# Reading a nanobody interface on a phage tail assembly chaperone

A glutamate juts from a helix of the target, next door to an isoleucine, in a site that mixes charged and greasy surfaces. The target is a phage tail assembly chaperone protein (E, or 41 or 14) from Pseudomonadota, and the binder is a 123-residue nanobody. Every structure and binding outcome here is computed, and none has been measured.

Target sequence: MADEAETTSNPKIRTVPLDTPIIRGETKIESIQLRKPGGGELRGISLVQLGQLQADALHTLIPRISIPPLTKPEAMALEADDLLACGIEIGDFLLQNRRRTAAPEQ

Starting nanobody: QVQLQESGGGLVQAGDSLRLSCAASGRTDGIRAMGWFRQAPGKEREFVAASSLIAMYADSVKGRFTISRNNAKNTVYLQMNSLKPEDTAVYYCVASENGSAALRRRESEFDYWGQGTQVTVSS

The two are predicted to dock like this:
């Protein structure tokens, strides 16, 4: 009873279904997963631009953290709605400590 | 499992304001988006507003309604100003574990639904 698994909602991975699948020859990628980026994966990316969901920042980051790994051309070809959906999930990674353990809430 | 409890509905006159509240309880640390749909009698359910990293509004309420959140309380609010008779509907609180649900604005993006609160705007 008290052992229910209600704590499973904090993955370091977010799944983004794609409304426009990525085509690789005969294969369709209909969703991707995005990992929480490590600091090294943010190298060369303006955190301000990333927090503003700027397309250049997203196009640079997504290939580094997507599963399966997208190429830069594939990331740049994402339709606007799918790109922004990725951006929102990335933004949630950048702000997730505010929701549970950010220092001001401790 | 997440439970959503709406409050703040009622009967008002055209031009009045009303503020809806919705509190989430249960397993809430995974909630990334919260928002509102509404259904007028005999009509399809329609998106009203949702908040995540971004806030999105239906065109029919833009400029009149404002969505806000208190993340520490897992509560979303809908401030409804300049109400019109066409705003009469049952308003449903919704939530999703994906922040992008606010962008996509489809019923299928929201897995958690409240029971609804009636808003009636008379002439």
């Amino acid at each position: 009873m008290a052992d229910e698994a209600e704590t499973t909602s904090n993955p370091k991975i977010r799944t983004v279904p794609l409304d426009t699948p990525i085509i690789r020859g005969e294969t369709k990628i209909e969703s991707i997963q995005l990992r929480k980026p490590g600091g090294g994966e943010l190298r060369g990316i303006s955190l301000v631009q990333l927090g503003q969901l700027q397309a250049d920042a997203l196009h640079t980051l997504i290939p580094r953290i997507s599963i399966p790994p997208l190429t830069k051309p594939e990331a740049m070809a994402l339709e606007a709605d799918d790109l922004l959906a990725c951006g929102i999930e990335i933004g949630d990674f950048l702000l997730q400590n505010r929701r549970r353990t950010a220092a001001p809430e401790q | 499992q997440v439970q959503l409890q709406e409050s703040g509905g009622g009967l008002v006159q055209a031009g009045d304001s009303l503020r809806l509240s919705c509190a989430a309880s249960g397993r809430t640390d995974g909630i990334r988006a919260m928002g509102w749909f509404r259904q007028a009698p005999g009509k399809e359910r329609e998106f009203v507003a949702a908040s995540s990293l971004i806030a999105m509004y239906a065109d029919s309420v833009k400029g009149r309604f404002t969505i806000s959140r208190n993340n520490a309380k897992n509560t979303v609010y809908l401030q409804m100003n300049s109400l019109k008779p066409e705003d009469t509907a049952v308003y449903y609180c919704v939530a999703s574990e994906n922040g992008s649900a606010a962008l996509r604005r489809r019923e299928s993006e929201f897995d958690y639904w409240g029971q609804g609160t009636q808003v009636t705007v008379s002439s």

That pair is target Glu89 and Ile88. Numbering runs sequentially along each chain, without an antibody scheme, and residues belong to the binder unless marked as the target's. Each step mutates the baseline, meaning the best design so far, and is compared with it.

## Across the three binding loops

Q: In CDR1, Asp29 and Gly30 have no steady contacts, while Arg32 lies against target Arg14 and Asp92. In CDR3, Ser100 touches target Ala85 and hydrogen-bonds to target Glu89. Does D29G+G30S+R32K+S100G weaken the interaction?

A: Yes, it is predicted to weaken, and the baseline stays. No reliable pose emerges. Losing the serine hydroxyl may matter, but the mutations cannot be separated.

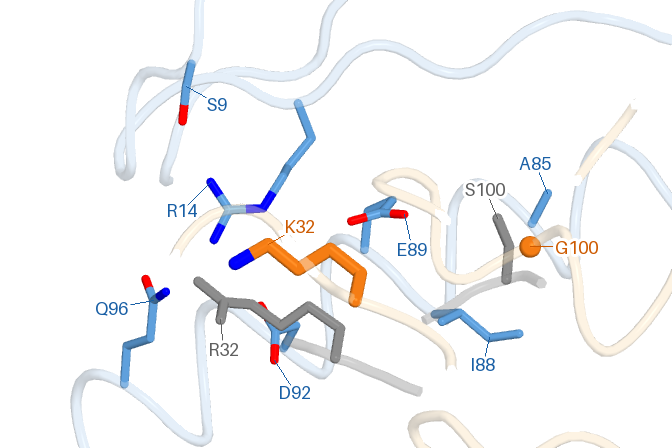
R32K and S100G near target Arg14, Glu89 and Asp92, with old side chains gray, new ones orange and target residues blue. The close-ups each come from a single predicted structure, whose polar contacts are dashed; a bond that most other predictions lack is treated as absent in the text.

Q: Ile54 in CDR2 rests on target Ile88, Asn98 grazes target Thr15 and Glu89, and Met56 and Glu109 lack steady contacts. Judge I54L+M56I+N98T+E109V: does binding drop?

A: No, predicted binding holds about steady, and the baseline is kept. Leu54 loses the contact and Thr98 only brushes the target, suggesting that these positions contribute little here.

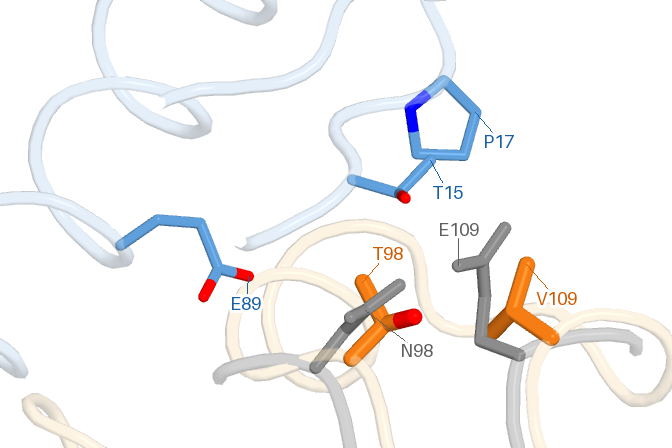
N98T and E109V with target Thr15, Pro17 and Glu89.

## CDR3 along the target's helix and strand

Q: Arg106 forms a salt bridge with target Asp19, in a loop. Evaluate R106L: better binder, worse binder, or equivalent?

A: A worse binder by prediction, so Arg106 stays. The complex has no dependable pose, probably because leucine cannot pair with the aspartate's charge.

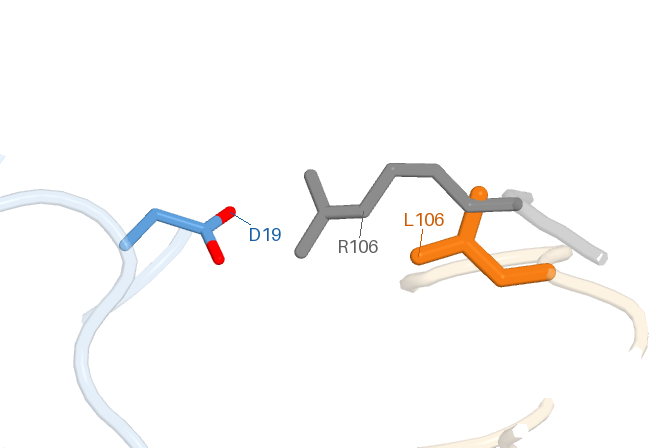
R106L beside target Asp19.

Q: Gly99 hydrogen-bonds through its backbone to target Glu89. Would G99A hurt how the binder sticks?

A: No, it should help greatly, and it becomes the baseline. Ala99 keeps the bond and adds packing on target Asp92. The pose shifts: Arg32 gains a salt bridge to target Asp92 and Ser100 settles against target Ile88 and Glu89, though Leu103 leaves target Ile88. The methyl likely fills a small gap and restrains the loop.

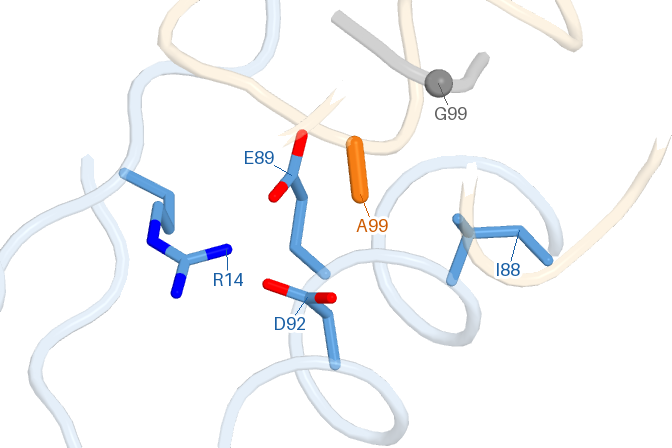
G99A with target Ile88, Glu89 and Asp92.

Q: Asn98 now hydrogen-bonds to the backbone of target Thr15, on a strand. Is N98R likely to hurt the interaction?

A: No, it is expected to help, and it joins the baseline. Arg98 trades that bond for packing on target Thr15 and Pro17. The gain may come from its long side chain lying along the strand, since no salt bridge appears.

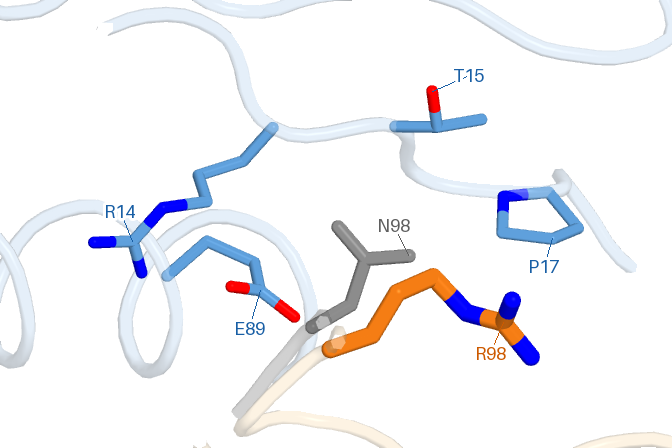
N98R with target Thr15, Pro17 and Glu89.

## CDR2 and its CDR3 neighbors

Q: Leu53 covers target Ile88, Gly91 and Leu95, while Ser100 nestles against the helix and bonds to target Glu89. Could L53V+S100G cost the binder some grip?

A: Yes, the modelled grip loosens, and the pair is dropped. Val53 touches target Ile88 and Asp92 but misses target Gly91 and Leu95. Gly100 keeps only the backbone bond. Either shortened side chain could be responsible.

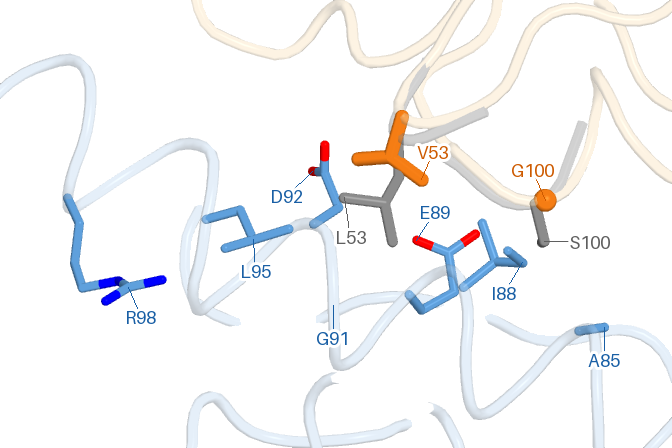
L53V and S100G with target Ile88, Glu89, Gly91 and Leu95.

Q: Ser52 just skims target Ile88. Does S52T weaken the interaction?

A: Yes, the computed interaction weakens, so serine stays. Thr52 skims the same residue, and the contacts do not explain the loss.

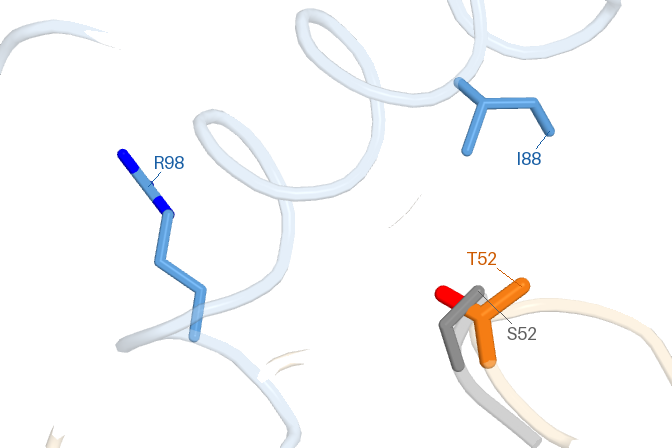
S52T near target Ile88 and Arg98.

Q: Leu53 sits on the target helix, and Glu97 grazes target Thr8 and Ser9. Arg104 bonds to the backbone of target Pro17 and pairs with target Asp19 and Asp82, while Arg106 also pairs with target Asp19. Judge L53Y+E97A+R104K+R106G: does binding drop?

A: Yes, predicted binding drops steeply, and the baseline stands. In a shifted pose, Tyr53 misses target Leu95 and Arg98 leaves target Thr15. Lys104 keeps its other partners but loses target Asp82, while Ala97 and Gly106 touch nothing steadily. Lost charge pairing is a plausible contributor.

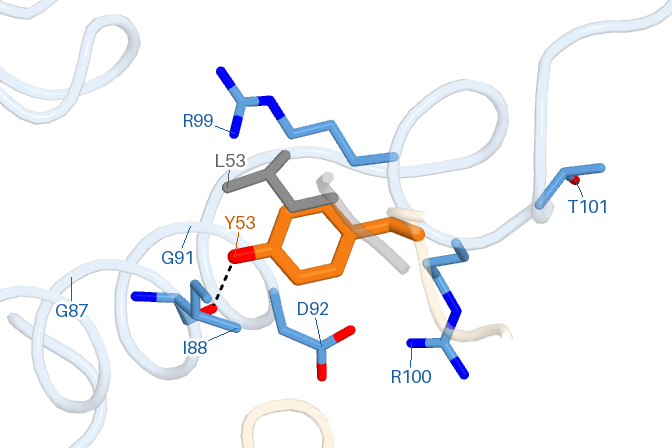
L53Y with target Ile88, Gly91 and Asp92.

Q: Glu97 lightly touches target Thr8 and Ser9. Evaluate E97L: better, worse, or equivalent?

A: Roughly equivalent in the prediction, so it is not adopted. Leu97 has no steady contact, and the pose moves, taking Arg98 off target Thr15. The glutamate seems dispensable.

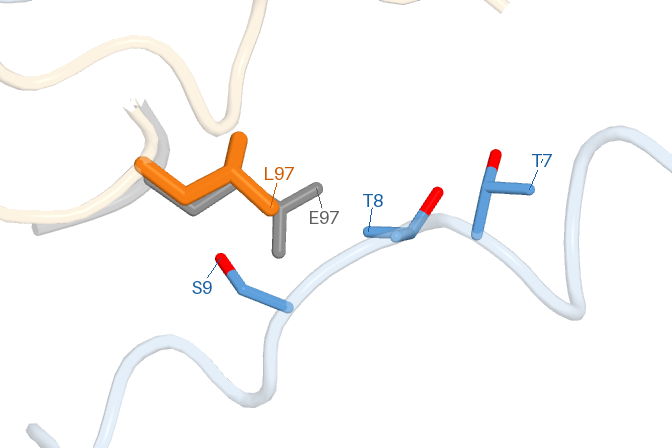
E97L near target Thr7, Thr8 and Ser9.

Q: Ile54 leans on target Ile88, and Arg98 on target Thr15 and Pro17. Would I54F+R98V hurt how the binder sticks?

A: Yes, it is predicted to hurt badly and is discarded. No trustworthy pose remains. The ring may crowd the helix, or valine may suit the strand poorly, but neither is tested alone.

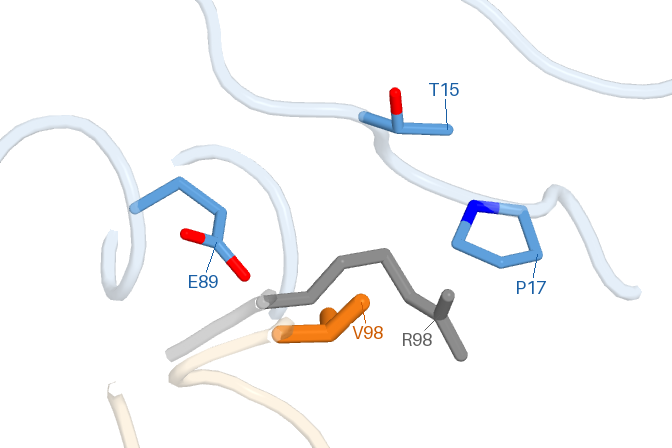
R98V with target Thr15, Pro17 and Glu89.

## CDR3 around target Glu89 and the aspartates

Q: Ala55 has no steady contact, Glu97 grazes target Thr8 and Ser9, Arg98 lies on the strand, and Ser100 bonds to target Glu89. Is A55T+E97L+R98T+S100H likely to hurt the interaction?

A: No, it should help, and all four enter the baseline. His100 keeps serine's bonds and helix packing while also reaching target Val16. Thr55 makes no steady contact, Leu97 and Thr98 touch only lightly, and Arg104 loses its bridge to target Asp19. Histidine spanning helix and strand is a tempting explanation, though this step does not isolate it.

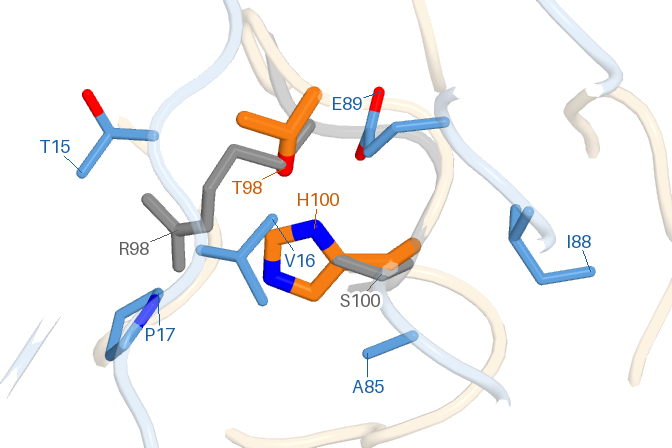
S100H and R98T with target Val16, Ala85, Ile88 and Glu89.

Q: Leu97 brushes target Ser9 and Arg14, Thr98 brushes target Thr15 and Glu89, His100 bonds to target Glu89, and Arg104 holds target Pro17 and Asp82. Could L97N+T98K+H100M+R104W cost some grip?

A: Yes, the predicted grip loosens sharply, and the baseline remains. The pose becomes uncertain. Methionine cannot replace histidine's side-chain bond, nor tryptophan arginine's charge, so both are suspects.

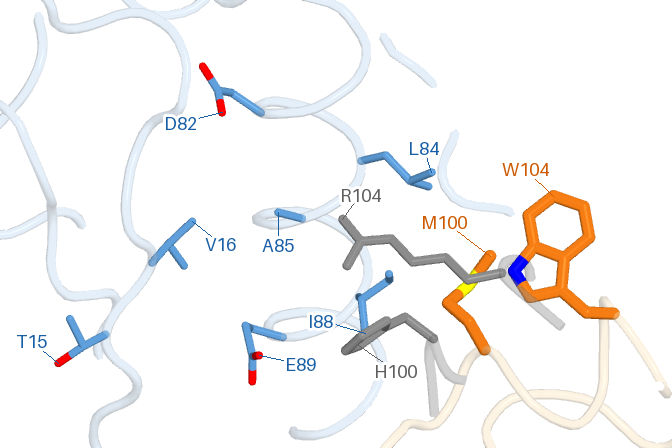
H100M and R104W with target Asp82, Ala85 and Glu89.

Q: Arg104 bonds to the backbone of target Pro17 and forms a salt bridge with target Asp82. Does R104I weaken the interaction?

A: Yes, the modelled interaction weakens greatly, so arginine stays. Ile104 has no steady contact. This lone mutation suggests that the position needs reach and a positive, hydrogen-bonding tip.

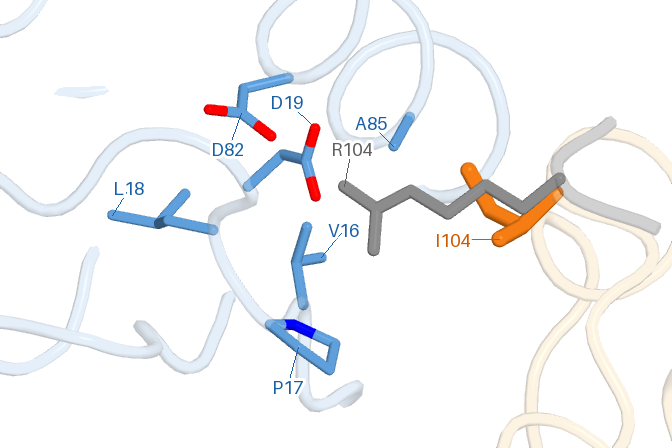
R104I with target Pro17, Asp19 and Asp82.

Q: Arg104 engages target Pro17 and Asp82, and Arg106 engages target Asp19. Judge R104S+R106V: does binding drop?

A: Yes, computed binding falls a long way, and both arginines are retained. Neither replacement holds the target. New contacts, from Asn70 to target Glu105 and from Glu109 to target Pro17, apparently cannot make up for the salt bridges.

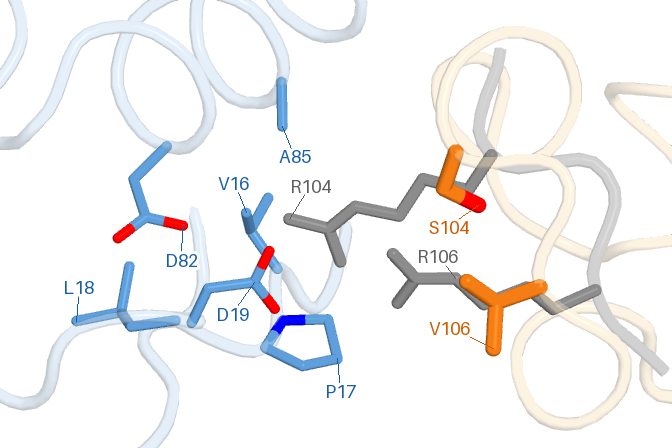
R104S and R106V with target Pro17, Asp19 and Asp82.

Q: Ala102 has no steady contact, and Glu109 grazes target Pro17. Evaluate A102P+E109G: better, worse, or equivalent?

A: A better binder by prediction, and the new baseline. Neither new residue touches the target steadily, but the pose adjusts and Leu103 returns to target Ile88. Proline may stiffen the loop, or removing glutamate may ease repulsion from the acidic site.

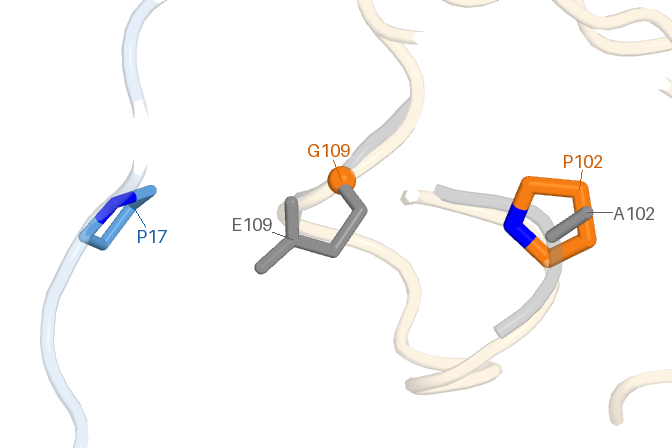
E109G and A102P with target Pro17.

Q: His100 fits against target Val16, Ala85, Ile88 and Glu89, bonding to the last through both backbone and side chain. Would H100Y hurt how the binder sticks?

A: Yes, it is predicted to hurt, and histidine stays. Tyr100 keeps the packing and adds target Pro17, but loses the side-chain bond. That bond seems worth more than the extra surface.

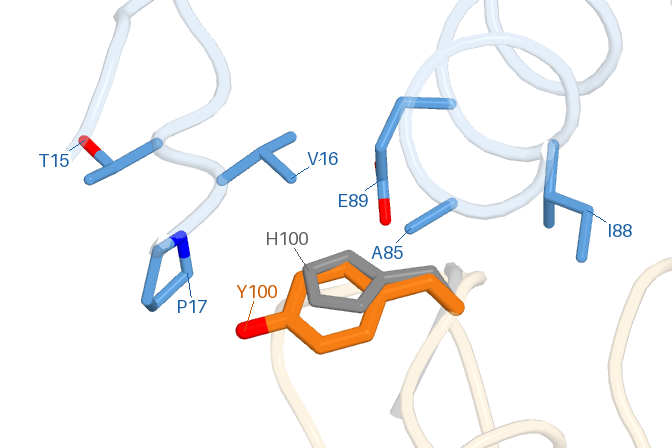
H100Y with target Val16, Pro17 and Glu89.

Q: His100 still sits between target Val16 and Glu89. Is H100F likely to hurt the interaction?

A: Yes, the expected loss is large, and the baseline holds. The binder repositions, with Phe100 meeting target Leu53 instead. The binder's own Leu53 leaves target Ile88, and Leu103 leaves target Ala85. A wholly nonpolar ring probably fits poorly beside the glutamate.

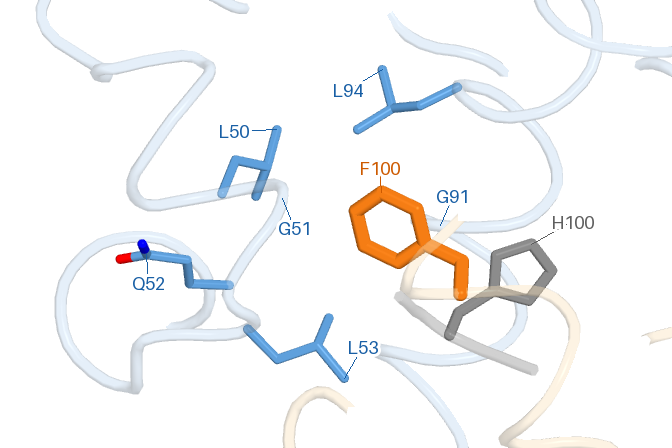
H100F, shown in overlay, with target Leu50, Leu53 and Leu94.

## CDR1 and the edge of the site

Q: Arg32 pairs with target Asp92 beside the like-charged target Arg14. Leu97 and Thr98 skim the strand, and Arg104 holds target Pro17 and Asp82. Could R32Y+L97V+T98Y+R104Y cost some grip?

A: Yes, much of the predicted grip goes, and nothing is carried forward. There is no convincing pose. Tyrosines cannot form the arginines' salt bridges, and the earlier R104I result suggests that losing Arg104 could be enough.

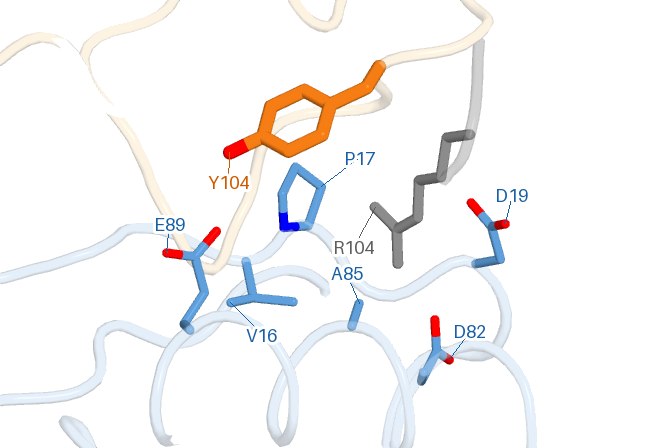
R104Y, shown in overlay, with target Pro17, Asp19 and Asp82.

Q: Gly30 has no steady target contact. Does G30S weaken the interaction?

A: No, the predicted interaction is essentially unaffected, and the baseline is unchanged. Ser30 merely brushes target Ser9, probably too lightly to matter.

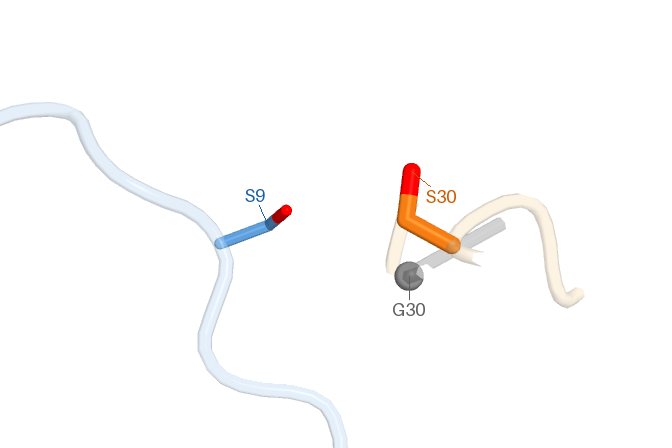
G30S near target Ser9.

## The whole interface

The best design carries A55T+E97L+N98T+G99A+S100H+A102P+E109G. It is predicted to bind far better than the start, with a confidently modelled interface.

Final nanobody: QVQLQESGGGLVQAGDSLRLSCAASGRTDGIRAMGWFRQAPGKEREFVAASSLITMYADSVKGRFTISRNNAKNTVYLQMNSLKPEDTAVYYCVASLTAHAPLRRRESGFDYWGQGTQVTVSS

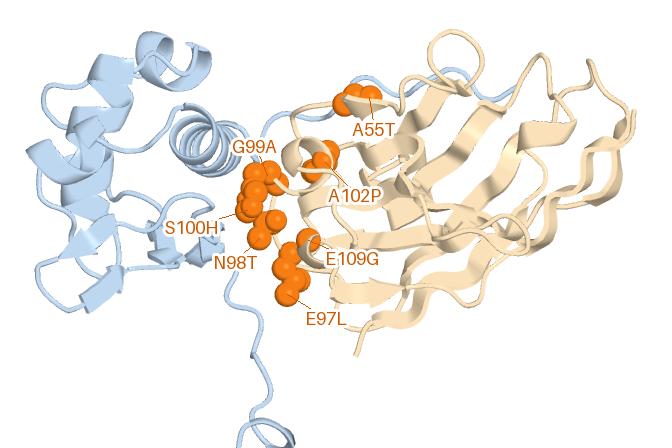
The final complex, with the target pale blue, the binder pale orange and side chains that differ from the start as orange spheres.

The predictions favor a binder that answers the target's acidic residues with positive charge: Arg104 for target Asp82 and the backbone of target Pro17, Arg106 for target Asp19, and Arg32 for target Asp92. The evidence is strongest at 104 and 106, where single mutations to hydrophobic residues lower predicted binding.

At target Glu89, they favor alanine over glycine at 99, and a side chain at 100 that can hydrogen-bond to the glutamate, as histidine does while also packing on target Val16. Leu53, Ile54 and Leu103 supply aliphatic cover around target Ile88. Pro102 and Gly109 are favored as a pair, apparently indirectly, while positions 30 and 97 look tolerant.

The predictions argue against removing the CDR3 arginines, placing tyrosine or especially phenylalanine at 100, enlarging Ser52 to threonine, or shortening positions 53 and 100 together.